# Mutating a minibinder against an alphaproteobacterial pathogenicity locus protein

The target is a protein annotated as Pathogenicity locus, from Alphaproteobacteria; the sequence may be one domain of it.

Target: MKLPLHDDERRALRGARVRLGDVADLGADALGQATGIAPARCAELTALARFQRLGSVGPSLAADLWRLGYADVENLCGENPAQMYTQFCELVGQRVDPCVEDVFRCAVAQAQNPELPEEQRQWWFWTPMRGQARVDEASPGR

Starting minibinder: MDEKKKELLKRLKEKLKERLKELGYEKLVEAPDEEFEYESFVEDAEYVVSELIHDKRDAFKEVGLSRLSKAEFEKMVKEVYEEIKKEQ

Predicted starting complex, target first:
């Protein structure tokens, strides 16, 4: 798991005895109290760490979710992955790789079901469902 | 090719040490927090090595080092840590 920390933020985490793996569990308020990092930045770092706990979500996709306005994994529940993809393309001003929608769908599915089977935590599992508005946990064949 | 690889690894190690000192590791925390200090050092070193190799990726790719193996990374980081420790 990687976080886009600036040098001063890396020093702050070290000084507070906070490892990268601690960030998601601490939460934004505790992170800010421990490190002195600004509240808005702590919210961002906490969200990025929590998103990367999801299967198929690396540092880049976590940043994409943040840019779309999602502040926590719970905020993904009930979201429309096809619409997330369209909104992200509009945000960046160009058509991005369609597999990004598959990863958004995978992330939404995991947010809705923390016990999702390992097979379904892989983004390519969701490629056949590309374009669908809802993540249906009772989908045929799974 | 072996000599180019050795030179690139030497330069990588030198840059890694420089960058870790800039991040505040010129003075290492001693016991009882030494284990945490080393783990923090390794986390920051992983980030720095990734950046340094990316910056010179064509040169590293030419000698077959698009990334360090786990063993190579651990050896280099431990050497840098011990060198800094001796300097304080």
């Amino acid at each position: 798991m990687k976080l886009p920390l600036h040098d001063d933020e890396r020093r702050a985490l070290r000084g507070a005895r906070v490892r990268l793996g601690d960030v998601a569990d601490l939460g934004a308020d505790a992170l800010g109290q421990a490190t002195g990092i600004a509240p808005a930045r702590c919210a961002e770092l906490t969200a990025l760490a929590r998103f990367q706990r999801l299967g198929s979500v690396g540092p880049s996709l976590a940043a994409d979710l943040w840019r779309l306005g999602y502040a926590d994994v719970e905020n993904l529940c009930g979201e429309n992955p096809a619409q997330m993809y369209t909104q992200f393309c509009e945000l960046v001003g160009q058509r991005v790789d369609p597999c990004v929608e598959d990863v958004f769908r995978c992330a939404v599915a995991q947010a809705q079901n923390p016990e999702l089977p390992e097979e379904q935590r892989q983004w390519w599992f969701w490629t056949p469902m590309r374009g669908q508005a809802r993540v249906d946990e009772a989908s045929p064949g799974r | 090719m072996d000599e180019k690889k050795k030179e690139l690894l030497k330069r990588l190690k030198e840059k890694l040490k420089e960058r870790l000192k800039e991040l505040g590791y010129e003075k290492l925390v001693e016991a009882p927090d030494e284990e945490f200090e080393y783990e923090s050092f390794v986390e920051d070193a992983e980030y720095v090595v990734s950046e340094l190799i990316h910056d010179k990726r064509d040169a590293f790719k030419e000698v077959g080092l698009s990334r360090l193996s786990k063993a190579e990374f651990e050896k280099m980081v431990k050497e840098v840590y011990e060198e800094i420790k001796k300097e304080q």

All structures and binding effects described here were computed, and none was measured.

## Helix 1 and the loop that follows

The first mutant was L23S, in helix 1 of the binder, where the leucine rested against the target's D7 and R10. It scored far below the starting design, which served as the reference, and no reliable binding arrangement emerged. Leucine can cover the hydrocarbon portions of charged side chains, and serine was probably too small and polar to do so.

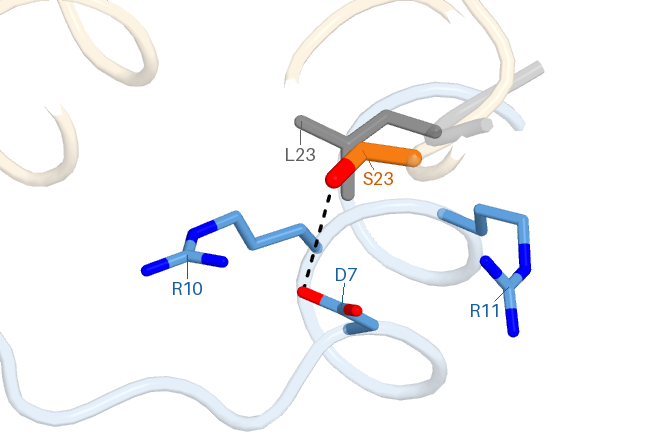
L23S near target D7, R10 and R11, with the old side chain in gray, the new one in orange and target residues in blue. The close-ups each come from a single predicted structure, whose polar contacts are dashed; the text follows the consensus of the predictions, so the two can differ.

Y25Q altered a binder loop tyrosine that lay against the target's R14. Predicted binding was much weaker, and the mutant could not be placed on the target with confidence. An aromatic ring offers arginine a broad, flat surface, which a flexible glutamine presumably could not replace.

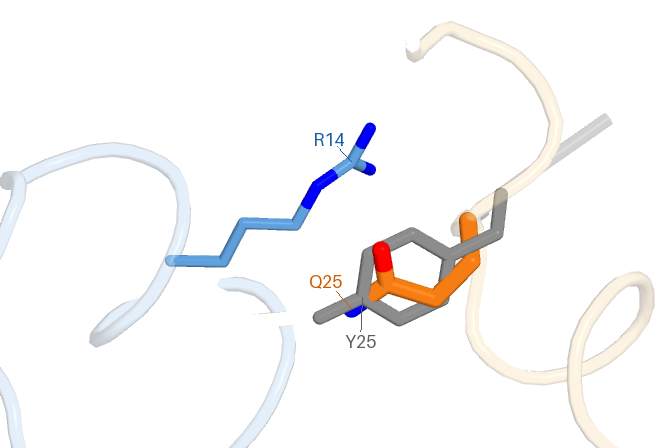
Y25Q, laid onto the reference's pose, beside target R14.

## Helix 2 and the binder away from the interface

In helix 2, Y47S removed a ring that leaned on the target's R10. Computed binding went down. The serine made a hydrogen bond to R10, and others appeared from binder E43 to the backbone of target L20 and from binder S50 to target K2. These polar contacts apparently did not make up for the lost ring.

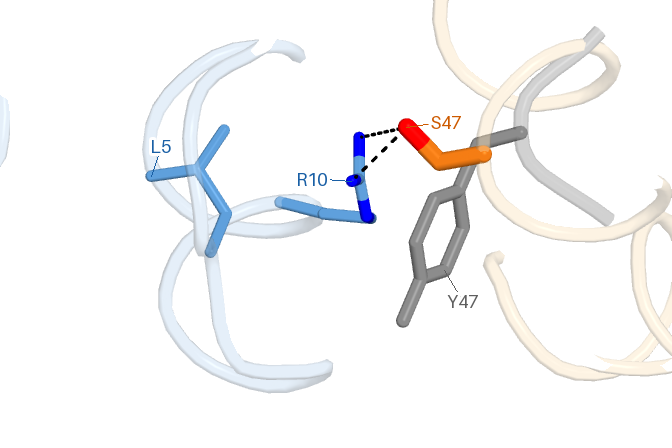
Y47S with target L5 and R10.

S66K changed a binder loop residue that had no lasting contact with the target. The mutant scored about level with the reference and was not kept. The lysine did not engage the target either, which probably explains the indifference.

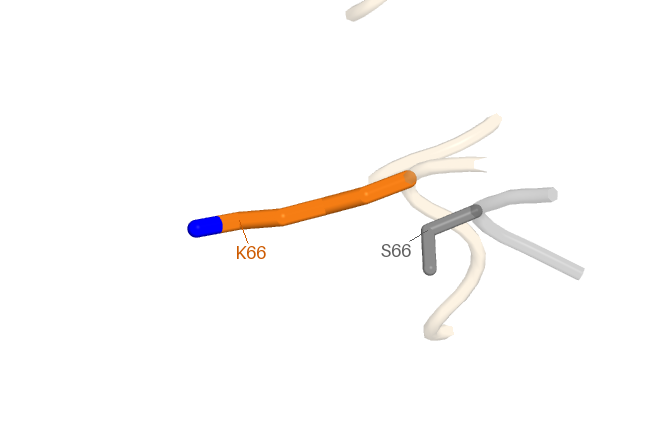
S66K, with no target residue close enough to draw.

Back in helix 2, F36M replaced a phenylalanine that lay across the target's R17 and R19. Predicted binding was weaker. Methionine held on to R17 but lost R19, suggesting that a narrow hydrophobic chain spans this patch less well than a ring.

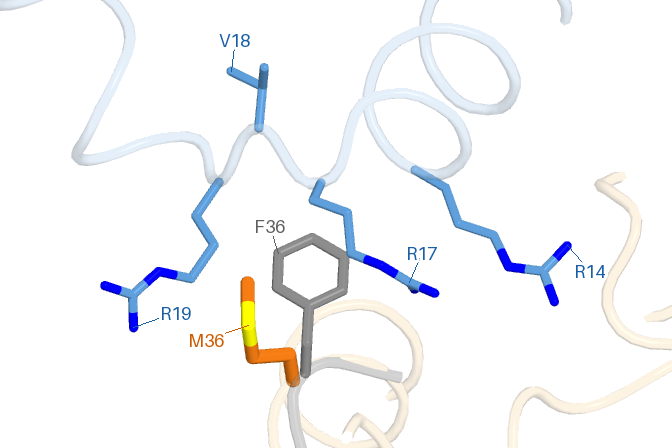
F36M among target R14, R17, V18 and R19.

## Around the target's R14

E37R reversed the charge of a helix 2 glutamate that formed a salt bridge with the target's R14. Computed binding fell sharply, and the complex had no dependable structure. The likely cost was twofold, since the mutation removed an attraction and set a positive charge opposite another.

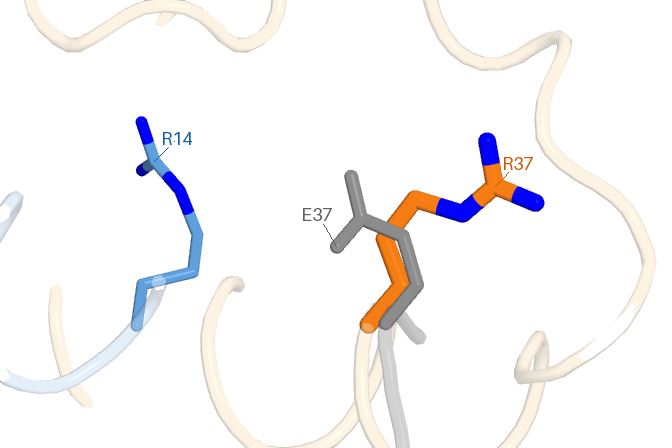
E37R beside target R14.

G24S added a side chain to the binder's loop after helix 1, where the glycine made a backbone hydrogen bond with target R14. This mutant scored far below the reference, with no trustworthy placement. Serine has the same backbone groups, so the trouble may have been shape: glycine fits tight spaces and takes backbone angles that strain other residues.

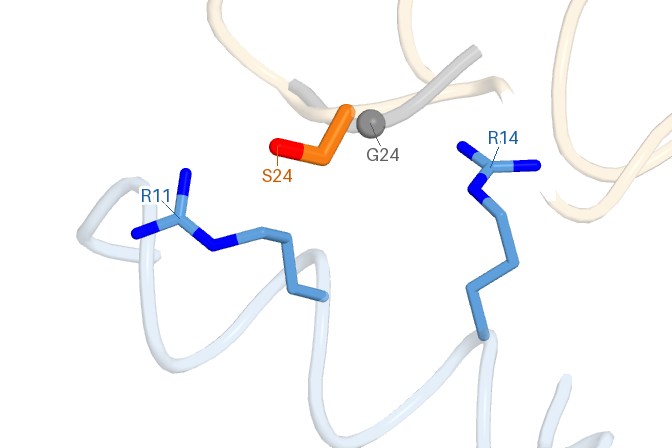
G24S with target R11 and R14.

## Helix 3 and the face of helix 2

R57H lay in the binder's helix 3, where the arginine made no persistent contact with the target. Predicted binding was stronger, and this mutant became the reference. The histidine also stayed clear of the target, while binder E43 gained a hydrogen bond to the backbone of target L20. That bond had also appeared with Y47S, so the contacts do not readily explain the gain. Shedding a positive charge may have helped against an arginine-rich site.

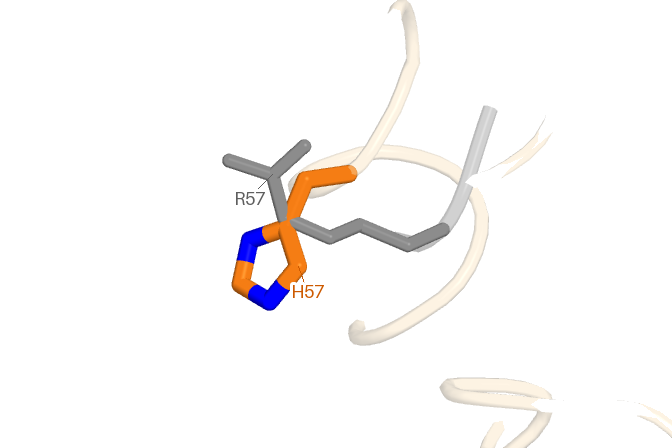
R57H, with no target residue within drawing distance.

F36L was made with R57H in place, in a reference whose phenylalanine touched the target's R17, V18 and R19. Computed binding dropped a long way, and the binder's position became uncertain. Together with F36M, this suggested that hydrophobicity alone was not enough here, and that branched leucine was a particularly poor stand-in for a flat ring.

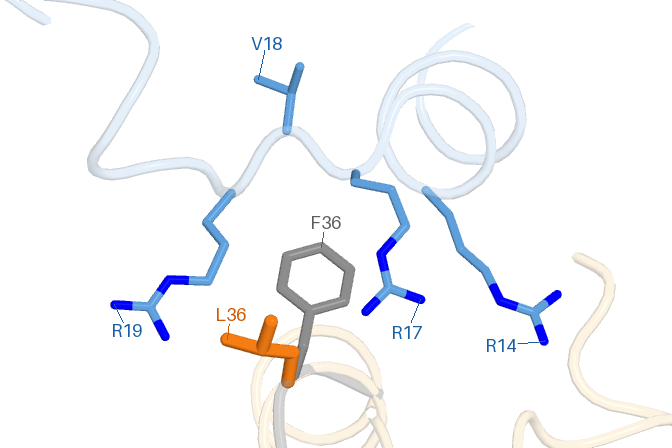
F36L, laid onto the reference's pose, with target R14, R17, V18 and R19.

E37Y/S40G changed two helix 2 residues facing the target's R14: the glutamate paired with its charge, and the serine only grazed it. The double mutant scored far below the reference and gave no convincing complex. Losing the salt bridge would fit the E37R result, but glycine also tends to loosen helices, and the two effects could not be separated.

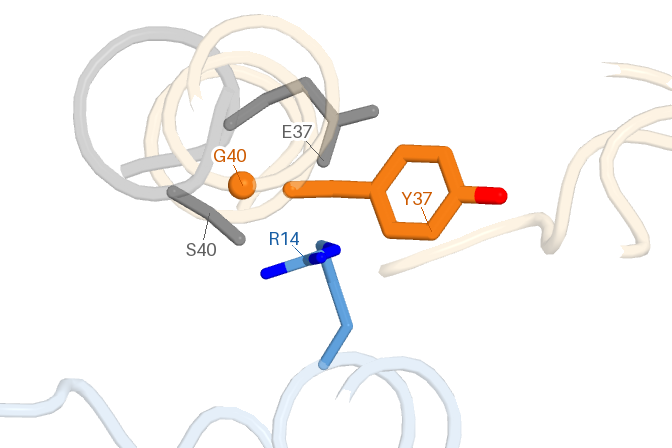
E37Y/S40G with target R14.

## Around the target's D7 and R10

L23D/Y47R put charges in place of the binder leucine touching target D7 and the binder tyrosine touching target R10. Predicted binding was far weaker, with no well-defined docking. Each mutation set a charge near one of the same sign and removed a contact surface, so either or both could have been responsible.

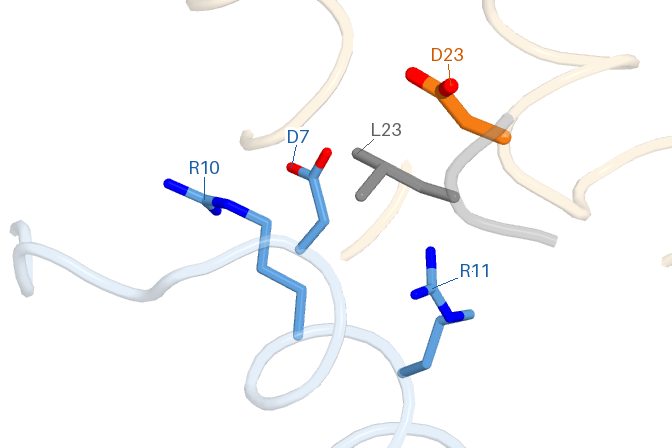
L23D, one mutation of the pair, with target D7, R10 and R11.

Y47Q changed only the binder tyrosine that covered target R10. Computed binding went down steeply, and no reliable pose was found. Neither serine nor glutamine had replaced the ring successfully, which pointed to a need for aromatic surface. Why glutamine fared worse than serine was unclear.

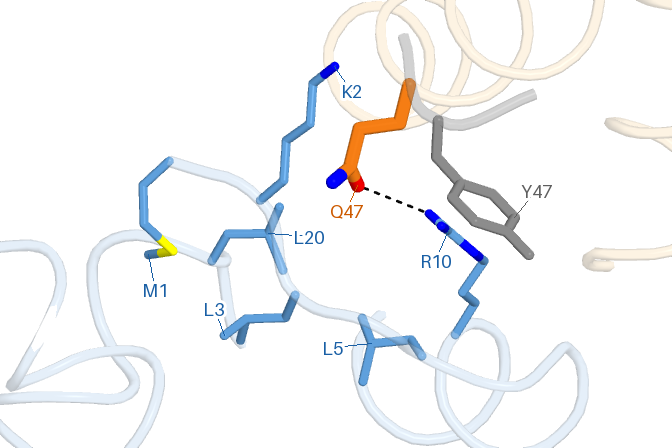
Y47Q with target M1, K2, L3, L5, R10 and L20.

## Outlying positions and the target's K2

S66K was tried again, now alongside R57H, with the binder's loop serine still making no regular target contact. Predicted binding was essentially unchanged, and the reference stayed. The lysine again found no partner, so a positive charge at this spot seemed to matter little.

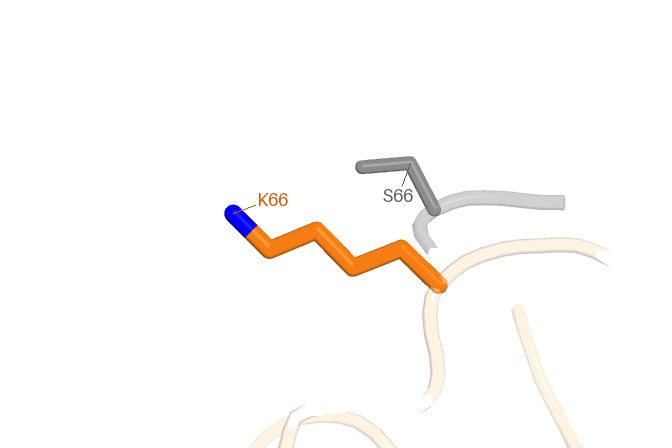
S66K in the R57H background, with no target residue near enough to show.

S50E/Q88E combined a mutation in helix 2, where the serine just brushed the target's K2, with one at the binder's C-terminus, which had no settled target contact. The pair scored above the reference, and both were carried forward. E50 formed a salt bridge with K2, while E88 remained unengaged. Binder F36 gained contact with target R14, whereas binder E39 lost its packing against target R19 and binder E43 lost its hydrogen bond to target L20. The new salt bridge was a plausible contributor, as was the more negative overall charge, but neither mutation was tested alone.

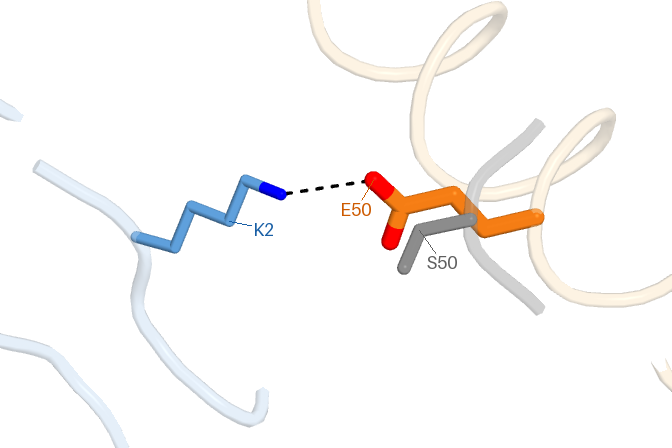
S50E, one mutation of the pair, with target K2.

## The patch around the target's R17

V29I lengthened a binder loop side chain that touched the target's R17. Computed binding went up, making this mutant the new reference. Isoleucine kept R17 and also reached target R14. Its extra carbon probably filled space between the arginines while preserving valine's branched shape.

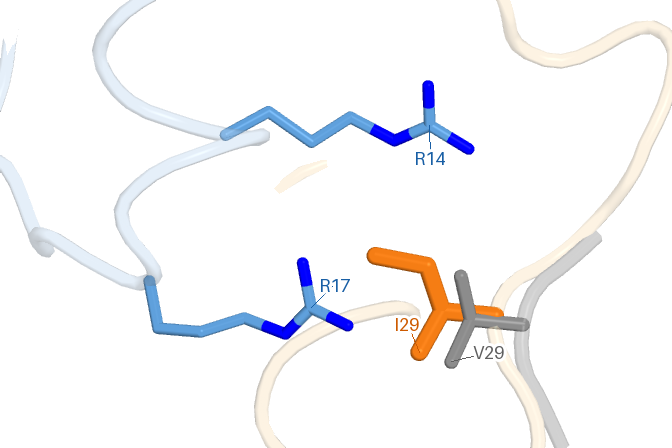
V29I with target R14 and R17.

F36Y added a hydroxyl to the binder ring, which by then contacted the target's R14, R17, V18 and R19. The mutant scored below the reference and was set aside. Tyrosine retained those contacts and hydrogen-bonded to the backbone of target L13 and V18, and binder D33 gained packing against R17. The contacts alone did not explain the decline. Stripping water from the hydroxyl, or fitting it into a tight space, may have cost more than the new bonds returned.

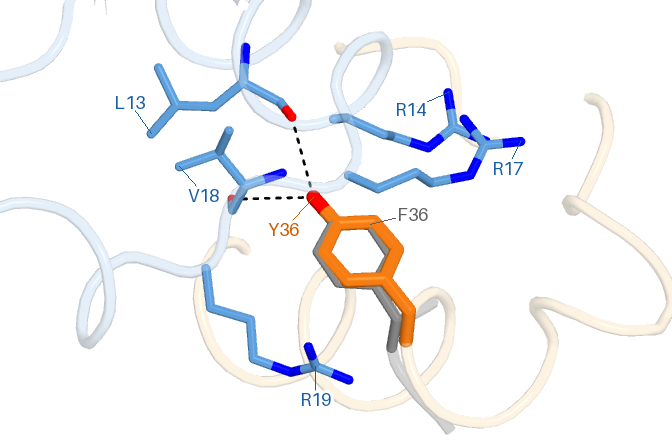
F36Y with target L13, R14, R17, V18 and R19.

## What the target wants from a binder

The best design was V29I/S50E/R57H/Q88E. Its predicted binding was far stronger than that of the starting design, and its interface was modelled with confidence.

Final sequence: MDEKKKELLKRLKEKLKERLKELGYEKLIEAPDEEFEYESFVEDAEYVVEELIHDKHDAFKEVGLSRLSKAEFEKMVKEVYEEIKKEE

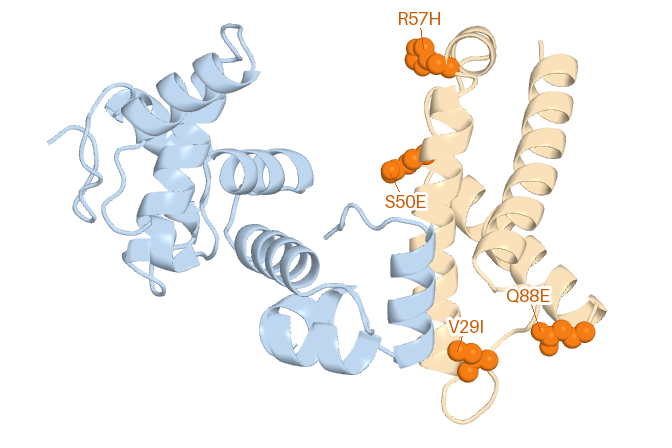
The final complex, with the target in pale blue, the binder in pale orange and the side chains that differ from the start as orange spheres.

The site is rich in arginine, and the predictions favor a binder that both pairs with these charges and covers the side chains bearing them. Target R14 is the hub. It meets the binder's E37 through a salt bridge, G24 and K27 through backbone hydrogen bonds, and Y25, I29 and F36 through packing. The preferred residues here are an acid at 37, glycine at 24, an aromatic ring at 25, isoleucine over valine at 29, and phenylalanine at 36, where the ring also covers target R17, V18 and R19. Nearby, the predictions favor leucine at binder position 23 against target D7, and tyrosine at 47 against target R10.

Further salt bridges join binder D33 to target R17, binder E39 to target R19, binder D44 to target R10, and binder R19 to target D7, although these positions were never mutated. Binder E50 pairs with target K2, but was favored only in combination with E88. Away from the interface, histidine was preferred to arginine at 57, and position 66 accepted serine or lysine.

The predictions argue against putting like charges face to face, adding a side chain at 24, or trading the binder's rings and its L23 for smaller or nonaromatic polar residues. They also caution against judging a mutation by its new hydrogen bonds: at both 36 and 47, a mutant gained such bonds while its computed binding went down.